# Antibody variants against a Buchnera Fe(2+)-trafficking protein

The target is the probable Fe(2+)-trafficking protein of Buchnera aphidicola subsp. Acyrthosiphon pisum.

Target sequence: MNRIIFCTFFKKKSEGQDFQSYPGKLGKKIYDQISKKAWEKWIEKQTILINEENLNMFNLEHRKKIEKYMKLFLFKK

Starting Fv, with heavy (HC) and light (LC) chains each numbered sequentially: VH: EVQLVQSGAEVKKPGSSVKVSCKASGGLFSYQPMSWVRQAPGQGLEWMGVIFPAFDATNYAQKFQGRVTITADESTSTAYMELSSLRSEDTAVYYCARGGISSDYFFSWGQGTLVTVSS VL: NFMLTQPHSVSESPGKTVTISCTRSSGSIGSNDVQWYQQRPGSAPTTVIYENDERASGVPDRFSGSIDSSSNSASLTISGLKTEDEADYYCQSHDNSNGEQVFGGGTKLTVL

In silico complex, binder last:
């Protein structure tokens, strides 16, 4: 079943993700409001961010920084 | 929903190794961490380690350093846990568990793989 | 690093309320979120509470979580107990010092 949502990132109707892939309450918001294609764009950006800033994936503060950037990328434009 | 399907039960002799697989369907395998958690009969949950597949980055619980190796194959969406130099106290159910990149909880668990170590 | 200590067992009658504690041995309970998992016999764990007090999808609202800085502990509270709530319950939190995940020893809940 193709789920169509209003994508907050693209500001238009878009195909939603097949299921909630990011956990928790924030993950529910992403599932409801962020299209499959917008989420894929974030994943590409996340990889660049981690590599360019040399983020340590075992450092919780670095992982929280990634989440902060995700919220800004997906919702603050 | 994200589903994790593990390989079948194994019986091993002391001193050998075991390699358990965990295939993920749904979700973004490469960009979310996969942990391994074991549970000996009648005992609690014990975290063994984690892999972030896209970065091939691992962290192991100190108790298992030198004996555990966690790997991932992004092309098949499958994680592996190998435990070497097996002893009888390694008899346990081994679970894979899926976390988020910035979260500390496991939102999905595999069905478990019983590994029995006996002579 | 730290340990999370839970009572070995608790019991209570159907319809009543039970609270399962999870006490952190060193450092603040508030340093990282506390999760709660339910495990029925022969099954994999499932998430009940994450981020201290958020219910996982499909978890009844009679399950609640909280933290208490003064006792340095987290609590899982189950009201309106049902026989289906009989299970083992584990708390879990992240250890910032080594990047490891720490589980409590588990609590067996019996509904009499």
């Amino acid at each position: 079943m193709n789920r169509i949502i209003f994508c907050t990132f693209f500001k238009k109707k878009s195909e939603g993700q097949d299921f909630q892939s990011y956990p928790g309450k924030l993950g529910k918001k992403i599932y409801d409001q962020i299209s499959k294609k917008a989420w894929e764009k974030w994943i590409e950006k996340q990889t660049i961010l981690i590599n360019e800033e040399n983020l340590n994936m075992f450092n919780l503060e670095h992982r929280k920084k990634i989440e902060k950037y995700m919220k800004l990328f997906l919702f603050k434009k | 929903e994200v589903q994790l399907v593990q390989s079948g039960a194994e019986v091993k002799k002391p001193g050998s190794s075991v390699k358990v697989s965990c295939k993920a369907s749904g979700g973004l395998f490469s960009y979310q961490p996969m942990s391994w958690v074991r549970q000996a009969p009648g005992q609690g949950l014990e975290w063994m380690g984690v892999i972030f597949p896209a970065f091939d980055a691992t962290n192991y619980a100190q108790k298992f350093q030198g004996r555990v190796t966690i790997t991932a194959d992004e092309s098949t969406s499958t994680a592996y846990m190998e435990l070497s130099s097996l002893r009888s106290e390694d008899t346990a159910v081994y679970y894979c568990a899926r976390g988020g990149i910035s979260s500390d909880y496991f939102f999905s668990w595999g069905q478990g793989t019983l590994v029995t170590v006996s002579s | 690093n730290f340990m999370l200590t839970q009572p070995h067992s608790v019991s209570e009658s159907p319809g009543k309320t039970v609270t399962i504690s999870c006490t952190r041995s060193s450092g603040s309970i508030g340093s990282n979120d506390v999760q709660w998992y339910q495990q029925r016999p022969g099954s994999a764990p499932t998430t009940v509470i994450y981020e201290n007090d958020e219910r996982a999808s499909g978890v009844p609202d009679r399950f609640s979580g909280s933290i208490d800085s003064s006792s340095n502990s987290a609590s899982l509270t189950i009201s309106g107990l049902k026989t289906e709530d009989e299970a083992d319950y584990y708390c879990q939190s992240h250890d910032n010092s080594n990047g490891e995940q720490v589980f409590g020893g588990g609590t067996k809940l019996t509904v009499l």

All structures and binding outcomes here are computed predictions, and none has been measured.

## The heavy chain's CDR-H2 and CDR-H3

Q: HC Gly100 only grazes target Pro23, while HC Ser102 hydrogen-bonds to target Tyr22 and Glu67. What do HC Gly100Tyr and HC Ser102Leu do together?

A: They are predicted to improve binding, and both enter the running best. The tyrosine lies along target Ser21, Tyr22 and Pro23, and the leucine meets target Tyr22, Arg63, Ile66 and Glu67. Added buried surface probably outweighs the lost hydrogen bonds, though this design cannot divide the credit.

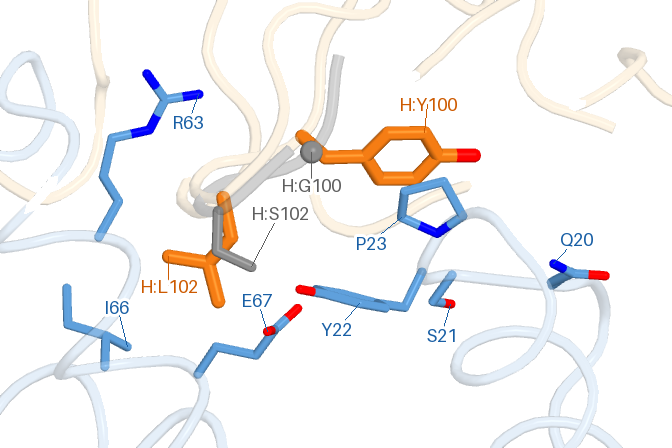
HC Gly100Tyr and HC Ser102Leu, with old side chains gray, new ones orange, and target residues including Tyr22, Pro23 and Glu67 blue. Here and below, any dashes link polar atoms that lie close in one sampled model; the discussion ignores those that don't recur across predictions.

Q: HC Ala57 touches target Phe58, and HC Leu102 sits against target Tyr22, Arg63, Ile66 and Glu67. What follows from HC Ala57Leu with HC Leu102Asp?

A: Predicted binding is greatly reduced, and neither swap is kept. The model finds no reliable arrangement for the complex, so contacts offer no explanation. Aspartate might be repelled by target Glu67, or the new leucine might crowd target Phe58.

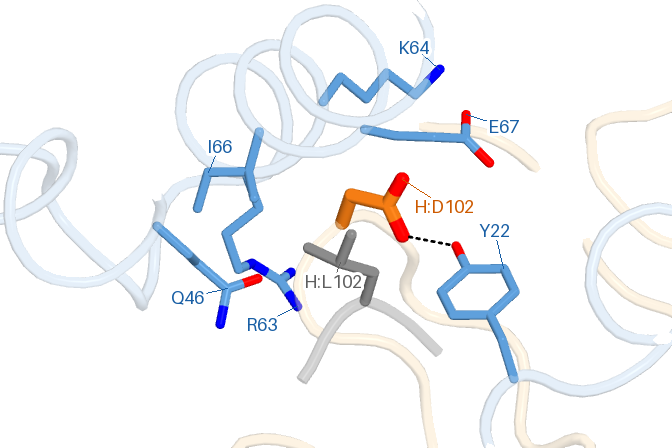
HC Leu102Asp, with target Tyr22, Arg63, Ile66 and Glu67.

Q: In the running best, HC Phe52 of CDR-H2 rests on target Met57. How does HC Phe52Leu fare?

A: This design is a far better predicted binder and becomes the running best. Leucine keeps target Met57 and also reaches target Phe58. A smaller, branched side chain seems to fit this hydrophobic pair better than a rigid ring.

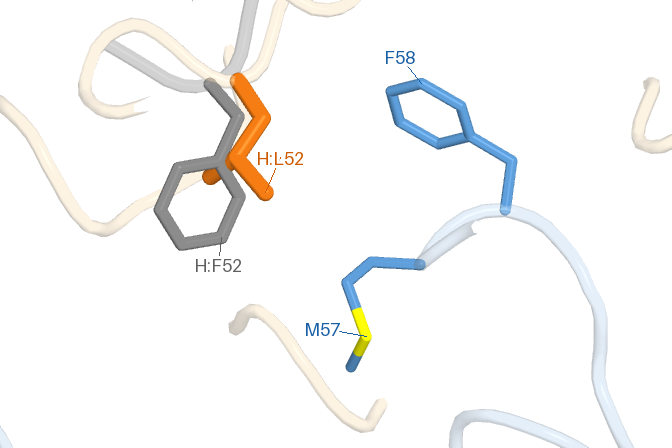
HC Phe52Leu beside target Met57 and Phe58.

Q: HC Phe55 lies on a target helix at Thr47, Ile50 and Asn51, and HC Tyr100 covers target Ser21 through Pro23. What about HC Phe55Trp with HC Tyr100Val?

A: The pair is expected to reduce affinity sharply and is dropped. Tryptophan stays on the helix and hydrogen-bonds to target Asn51, while valine falls short of target Ser21. Poorer coverage of that loop, the tryptophan's bulk, or both could be responsible.

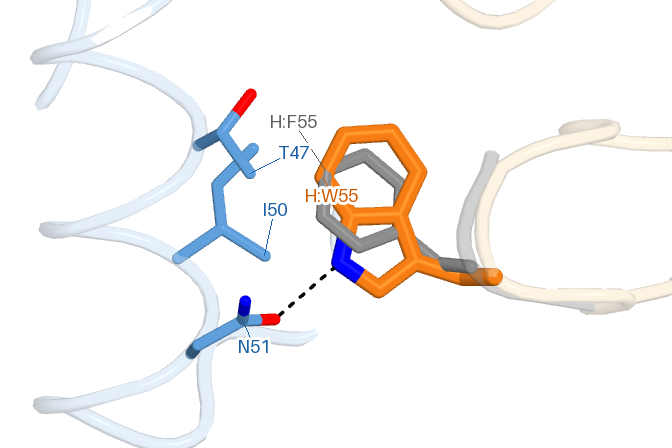
HC Phe55Trp with target Thr47, Ile50 and Asn51.

Q: HC Tyr100 contacts target Ser21, Tyr22 and Pro23. What happens when HC Tyr100Phe removes its hydroxyl?

A: Predicted binding is essentially unchanged, and tyrosine stays. Phenylalanine covers the same residues, which suggests that the hydroxyl adds little here.

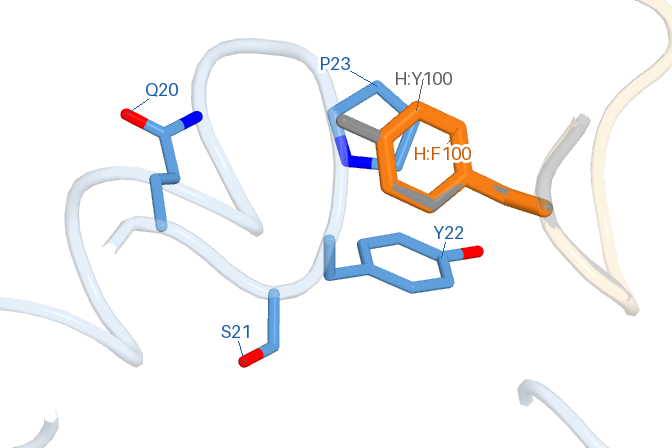
HC Tyr100Phe beside target Gln20 through Pro23.

Q: With HC Ala57 on target Phe58 and HC Tyr100 along target Ser21 through Pro23, what comes of HC Ala57Leu plus HC Tyr100Pro?

A: By the model, this design is much less likely to bind, so the running best stands. The leucine still touches target Phe58, but proline reaches only target Pro23. Losing the aromatic ring and constraining the CDR-H3 backbone may both hurt, although HC Ala57Leu could share the blame.

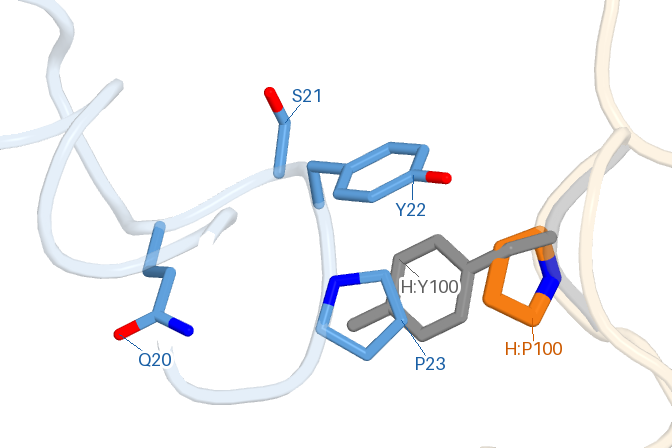
HC Tyr100Pro with target Ser21, Tyr22 and Pro23.

Q: HC Ile101 in CDR-H3 sits against target Gln46 and Met57. What does HC Ile101Trp do?

A: It is predicted to impair binding severely and is not kept. Tryptophan retains both partners and adds a hydrogen bond to target Gln46. However, HC Phe55 loses target Thr47 and Asn51, and HC Leu102 loses target Glu67. The large ring probably shifts the neighbouring interface out of position.

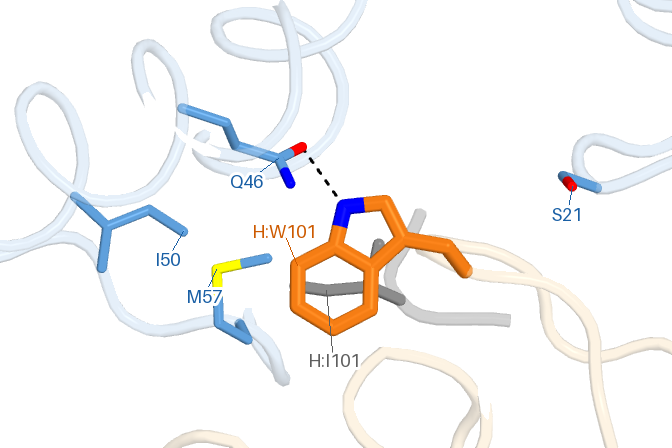
HC Ile101Trp among target Ser21, Gln46, Ile50 and Met57.

## The light chain's CDR-L3

Q: LC Gly99 makes only glancing contact with target Phe58. What is the effect of LC Gly99Glu?

A: Predicted binding is slightly improved, and the swap joins the running best. Glutamate lies against target Phe58 and Asn59 and hydrogen-bonds to the latter. Its length and polar tip plausibly engage a loop that glycine can hardly reach.

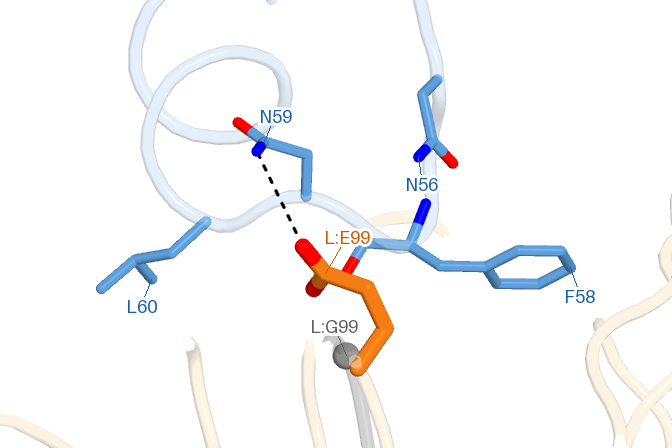
LC Gly99Glu with target Asn56, Phe58, Asn59 and Leu60.

## CDR-H3 and CDR-H1

Q: HC Tyr100 covers target Ser21 through Pro23, and HC Ile101 touches target Gln46 and Met57. How do HC Tyr100Phe and HC Ile101Leu combine?

A: They give a poorer predicted binder and are set aside. Both new residues keep the old partners, so the contacts do not explain the decline. Since HC Tyr100Phe alone is neutral in an earlier design, the leucine's shape or the pairing may matter.

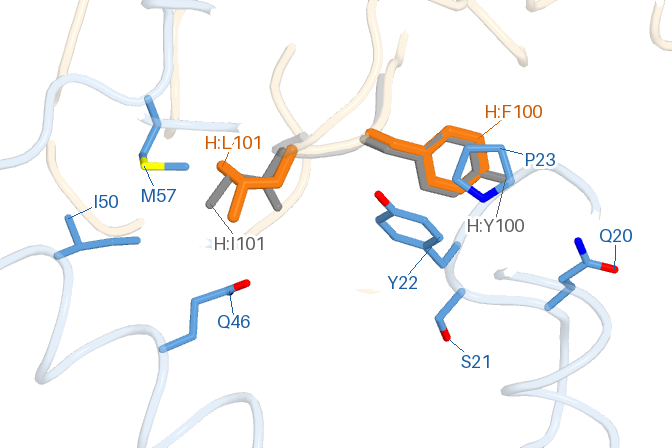
HC Tyr100Phe and HC Ile101Leu near target Tyr22, Pro23, Gln46 and Met57.

Q: What if HC Ile101Tyr replaces the isoleucine that meets target Gln46 and Met57?

A: A large drop in affinity is expected, and isoleucine stays. Tyrosine leaves target Met57, contacts target Tyr22, Trp39 and Gln46, and hydrogen-bonds to target Trp42, Gln46 and the Ser21 backbone. Meanwhile HC Leu52 loses target Phe58, and HC Phe55 loses target Thr47 and Ile50. As with tryptophan, a ring here appears to gain contacts at the expense of CDR-H2.

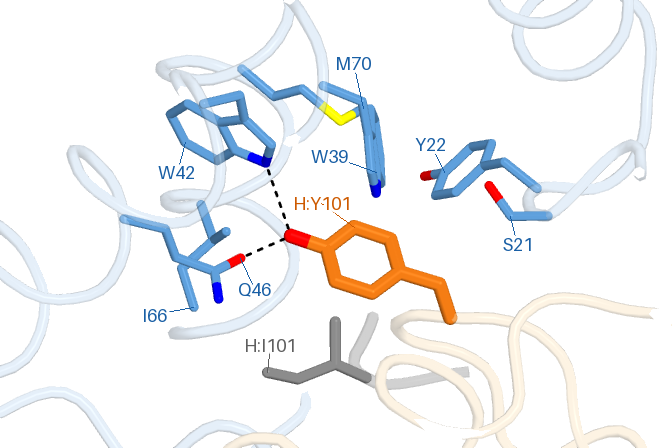
HC Ile101Tyr among target Ser21, Tyr22, Trp39, Trp42 and Gln46.

Q: Starting again from HC Tyr100 on target Ser21 through Pro23 and HC Ile101 on target Gln46 and Met57, what do HC Tyr100Gly and HC Ile101Leu yield?

A: The design is less likely to bind, by the model, and is dropped. Glycine has no lasting contact with the target, while leucine keeps the isoleucine's partners and adds target Tyr22. The missing ring is a likely cause, though it is not isolated here.

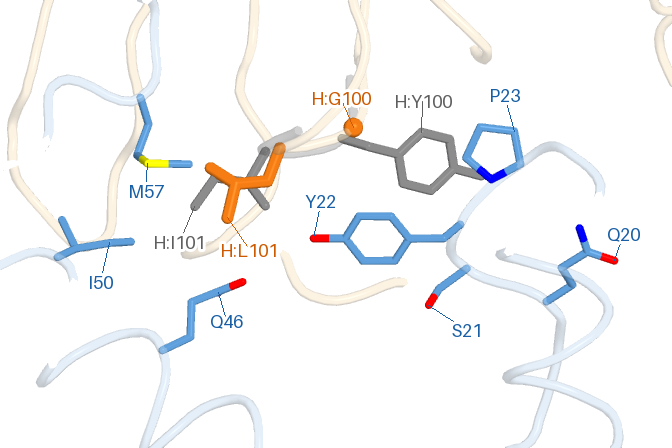
HC Tyr100Gly and HC Ile101Leu with target Tyr22, Pro23, Gln46 and Met57.

Q: HC Leu28 in CDR-H1 touches target Ile43, and HC Ile101 meets target Gln46 and Met57. What about HC Leu28Asn with HC Ile101Leu?

A: Predicted binding holds about level, and neither swap is carried forward. Asparagine merely brushes target Phe19, and HC Leu101 keeps both partners. Leucine thus seems tolerable at HC position 101 in some settings, unless the two swaps offset each other.

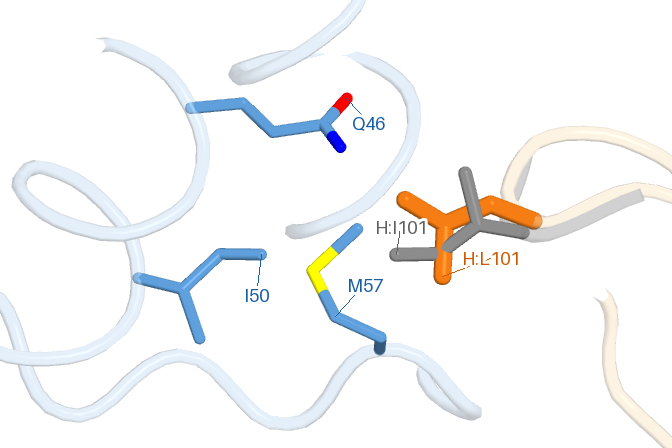
HC Ile101Leu beside target Gln46, Ile50 and Met57.

Q: HC Leu28 rests on target Ile43. How does HC Leu28Phe compare?

A: Expected affinity is about the same, so leucine remains. The ring reaches target Phe19, Ser21 and Trp39, while HC Ile101 loses target Gln46 and LC Tyr50 loses its packing against target Pro23 and Gly24. These changes may cancel, or the position may matter little.

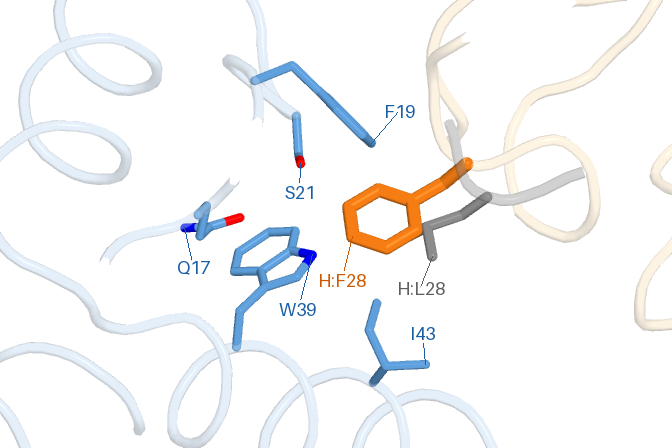
HC Leu28Phe with target Phe19, Ser21, Trp39 and Ile43.

Q: HC Ile101 presents a branched side chain to target Gln46 and Met57. What does the unbranched replacement in HC Ile101Met do?

A: It leaves predicted binding much as it was and is not adopted. Methionine keeps target Met57 but not Gln46. Its flexibility probably lets it fit where the aromatic rings do not.

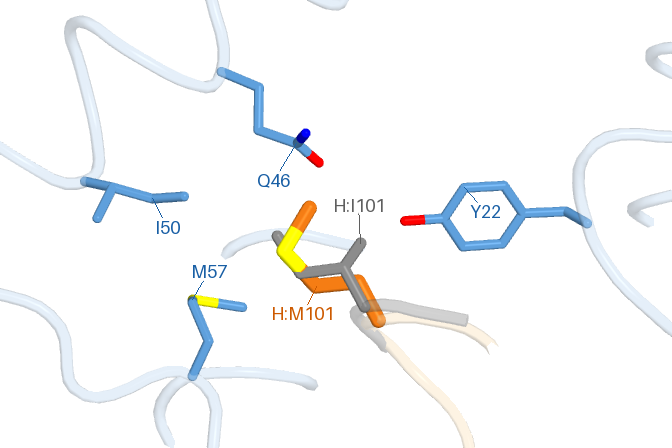
HC Ile101Met among target Tyr22, Gln46, Ile50 and Met57.

## Around target Pro23

Q: The framework residue LC Tyr50 lies on target Pro23 and Gly24 and hydrogen-bonds to the latter's backbone. What results from LC Tyr50Met?

A: No clear change in binding is predicted, and tyrosine is retained. Methionine scarcely reaches either residue, but LC Glu54 now contacts target Gly24 and hydrogen-bonds to the backbone of target Lys25, which may compensate.

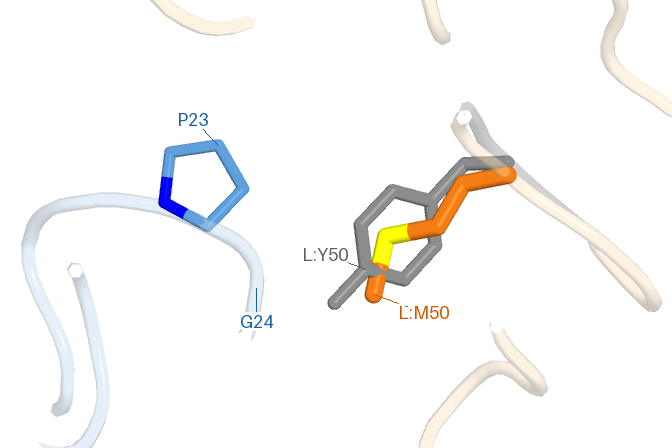
LC Tyr50Met beside target Pro23 and Gly24.

Q: HC Tyr100 spans target Ser21, Tyr22 and Pro23. What does HC Tyr100Gly do alone?

A: It is expected to reduce affinity, so tyrosine stays. Glycine only skims target Pro23, and LC Tyr50 loses both that residue and its hydrogen bond to target Gly24. This single swap suggests that the ring contributes directly and may also steady the light chain's contacts.

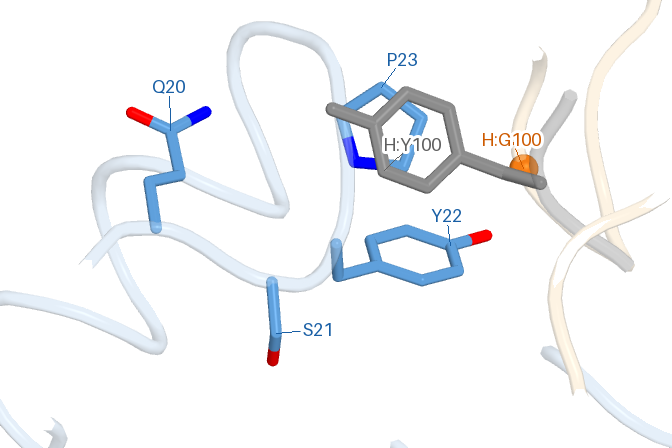
HC Tyr100Gly with target Gln20 through Pro23.

## The whole interface

The best design overall carries HC Phe52Leu, HC Gly100Tyr, HC Ser102Leu and LC Gly99Glu. It is a far better predicted binder than the start, and its interface is modelled with confidence.

Final sequence: VH: EVQLVQSGAEVKKPGSSVKVSCKASGGLFSYQPMSWVRQAPGQGLEWMGVILPAFDATNYAQKFQGRVTITADESTSTAYMELSSLRSEDTAVYYCARGYILSDYFFSWGQGTLVTVSS VL: NFMLTQPHSVSESPGKTVTISCTRSSGSIGSNDVQWYQQRPGSAPTTVIYENDERASGVPDRFSGSIDSSSNSASLTISGLKTEDEADYYCQSHDNSNEEQVFGGGTKLTVL

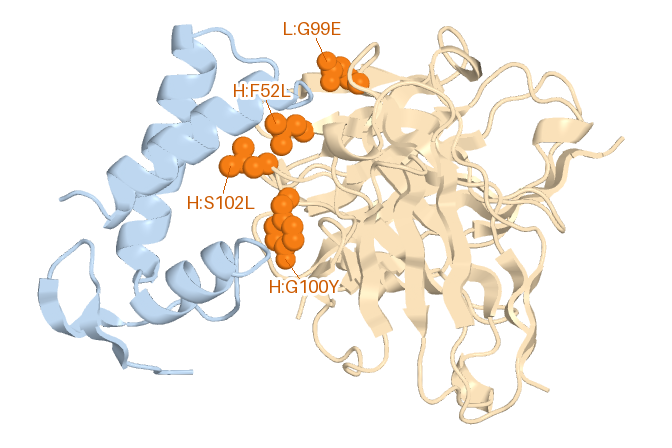
The final complex, with the target pale blue, the binder pale orange and side chains that differ from the start as orange spheres.

The predictions favor a binder that covers two target loops and packs against the nearby helices. At target Met57 and Phe58, they strongly prefer leucine to phenylalanine at HC position 52, with a small gain from LC Glu99 reaching target Asn59. Along target Ser21 through Pro23, they favor an aromatic ring at HC position 100. Against target Gln46 and Met57, HC position 101 suits a medium hydrophobic side chain such as isoleucine or methionine.

On the helices, the favored design places HC Phe55 against target Thr47 and Ile50, pairs HC Asp104 with target Arg63 in a salt bridge, and sets HC Leu102 by target Ile66 and Glu67, though none is tested alone. HC position 28 and LC position 50 appear more forgiving.

The predictions argue against bulky aromatics at HC position 101, even when they add hydrogen bonds, and against glycine at HC position 100. HC Asp102, HC Leu57, HC Trp55, HC Val100 and HC Pro100 also call for caution, although each appears only in paired swaps with much poorer predicted binding.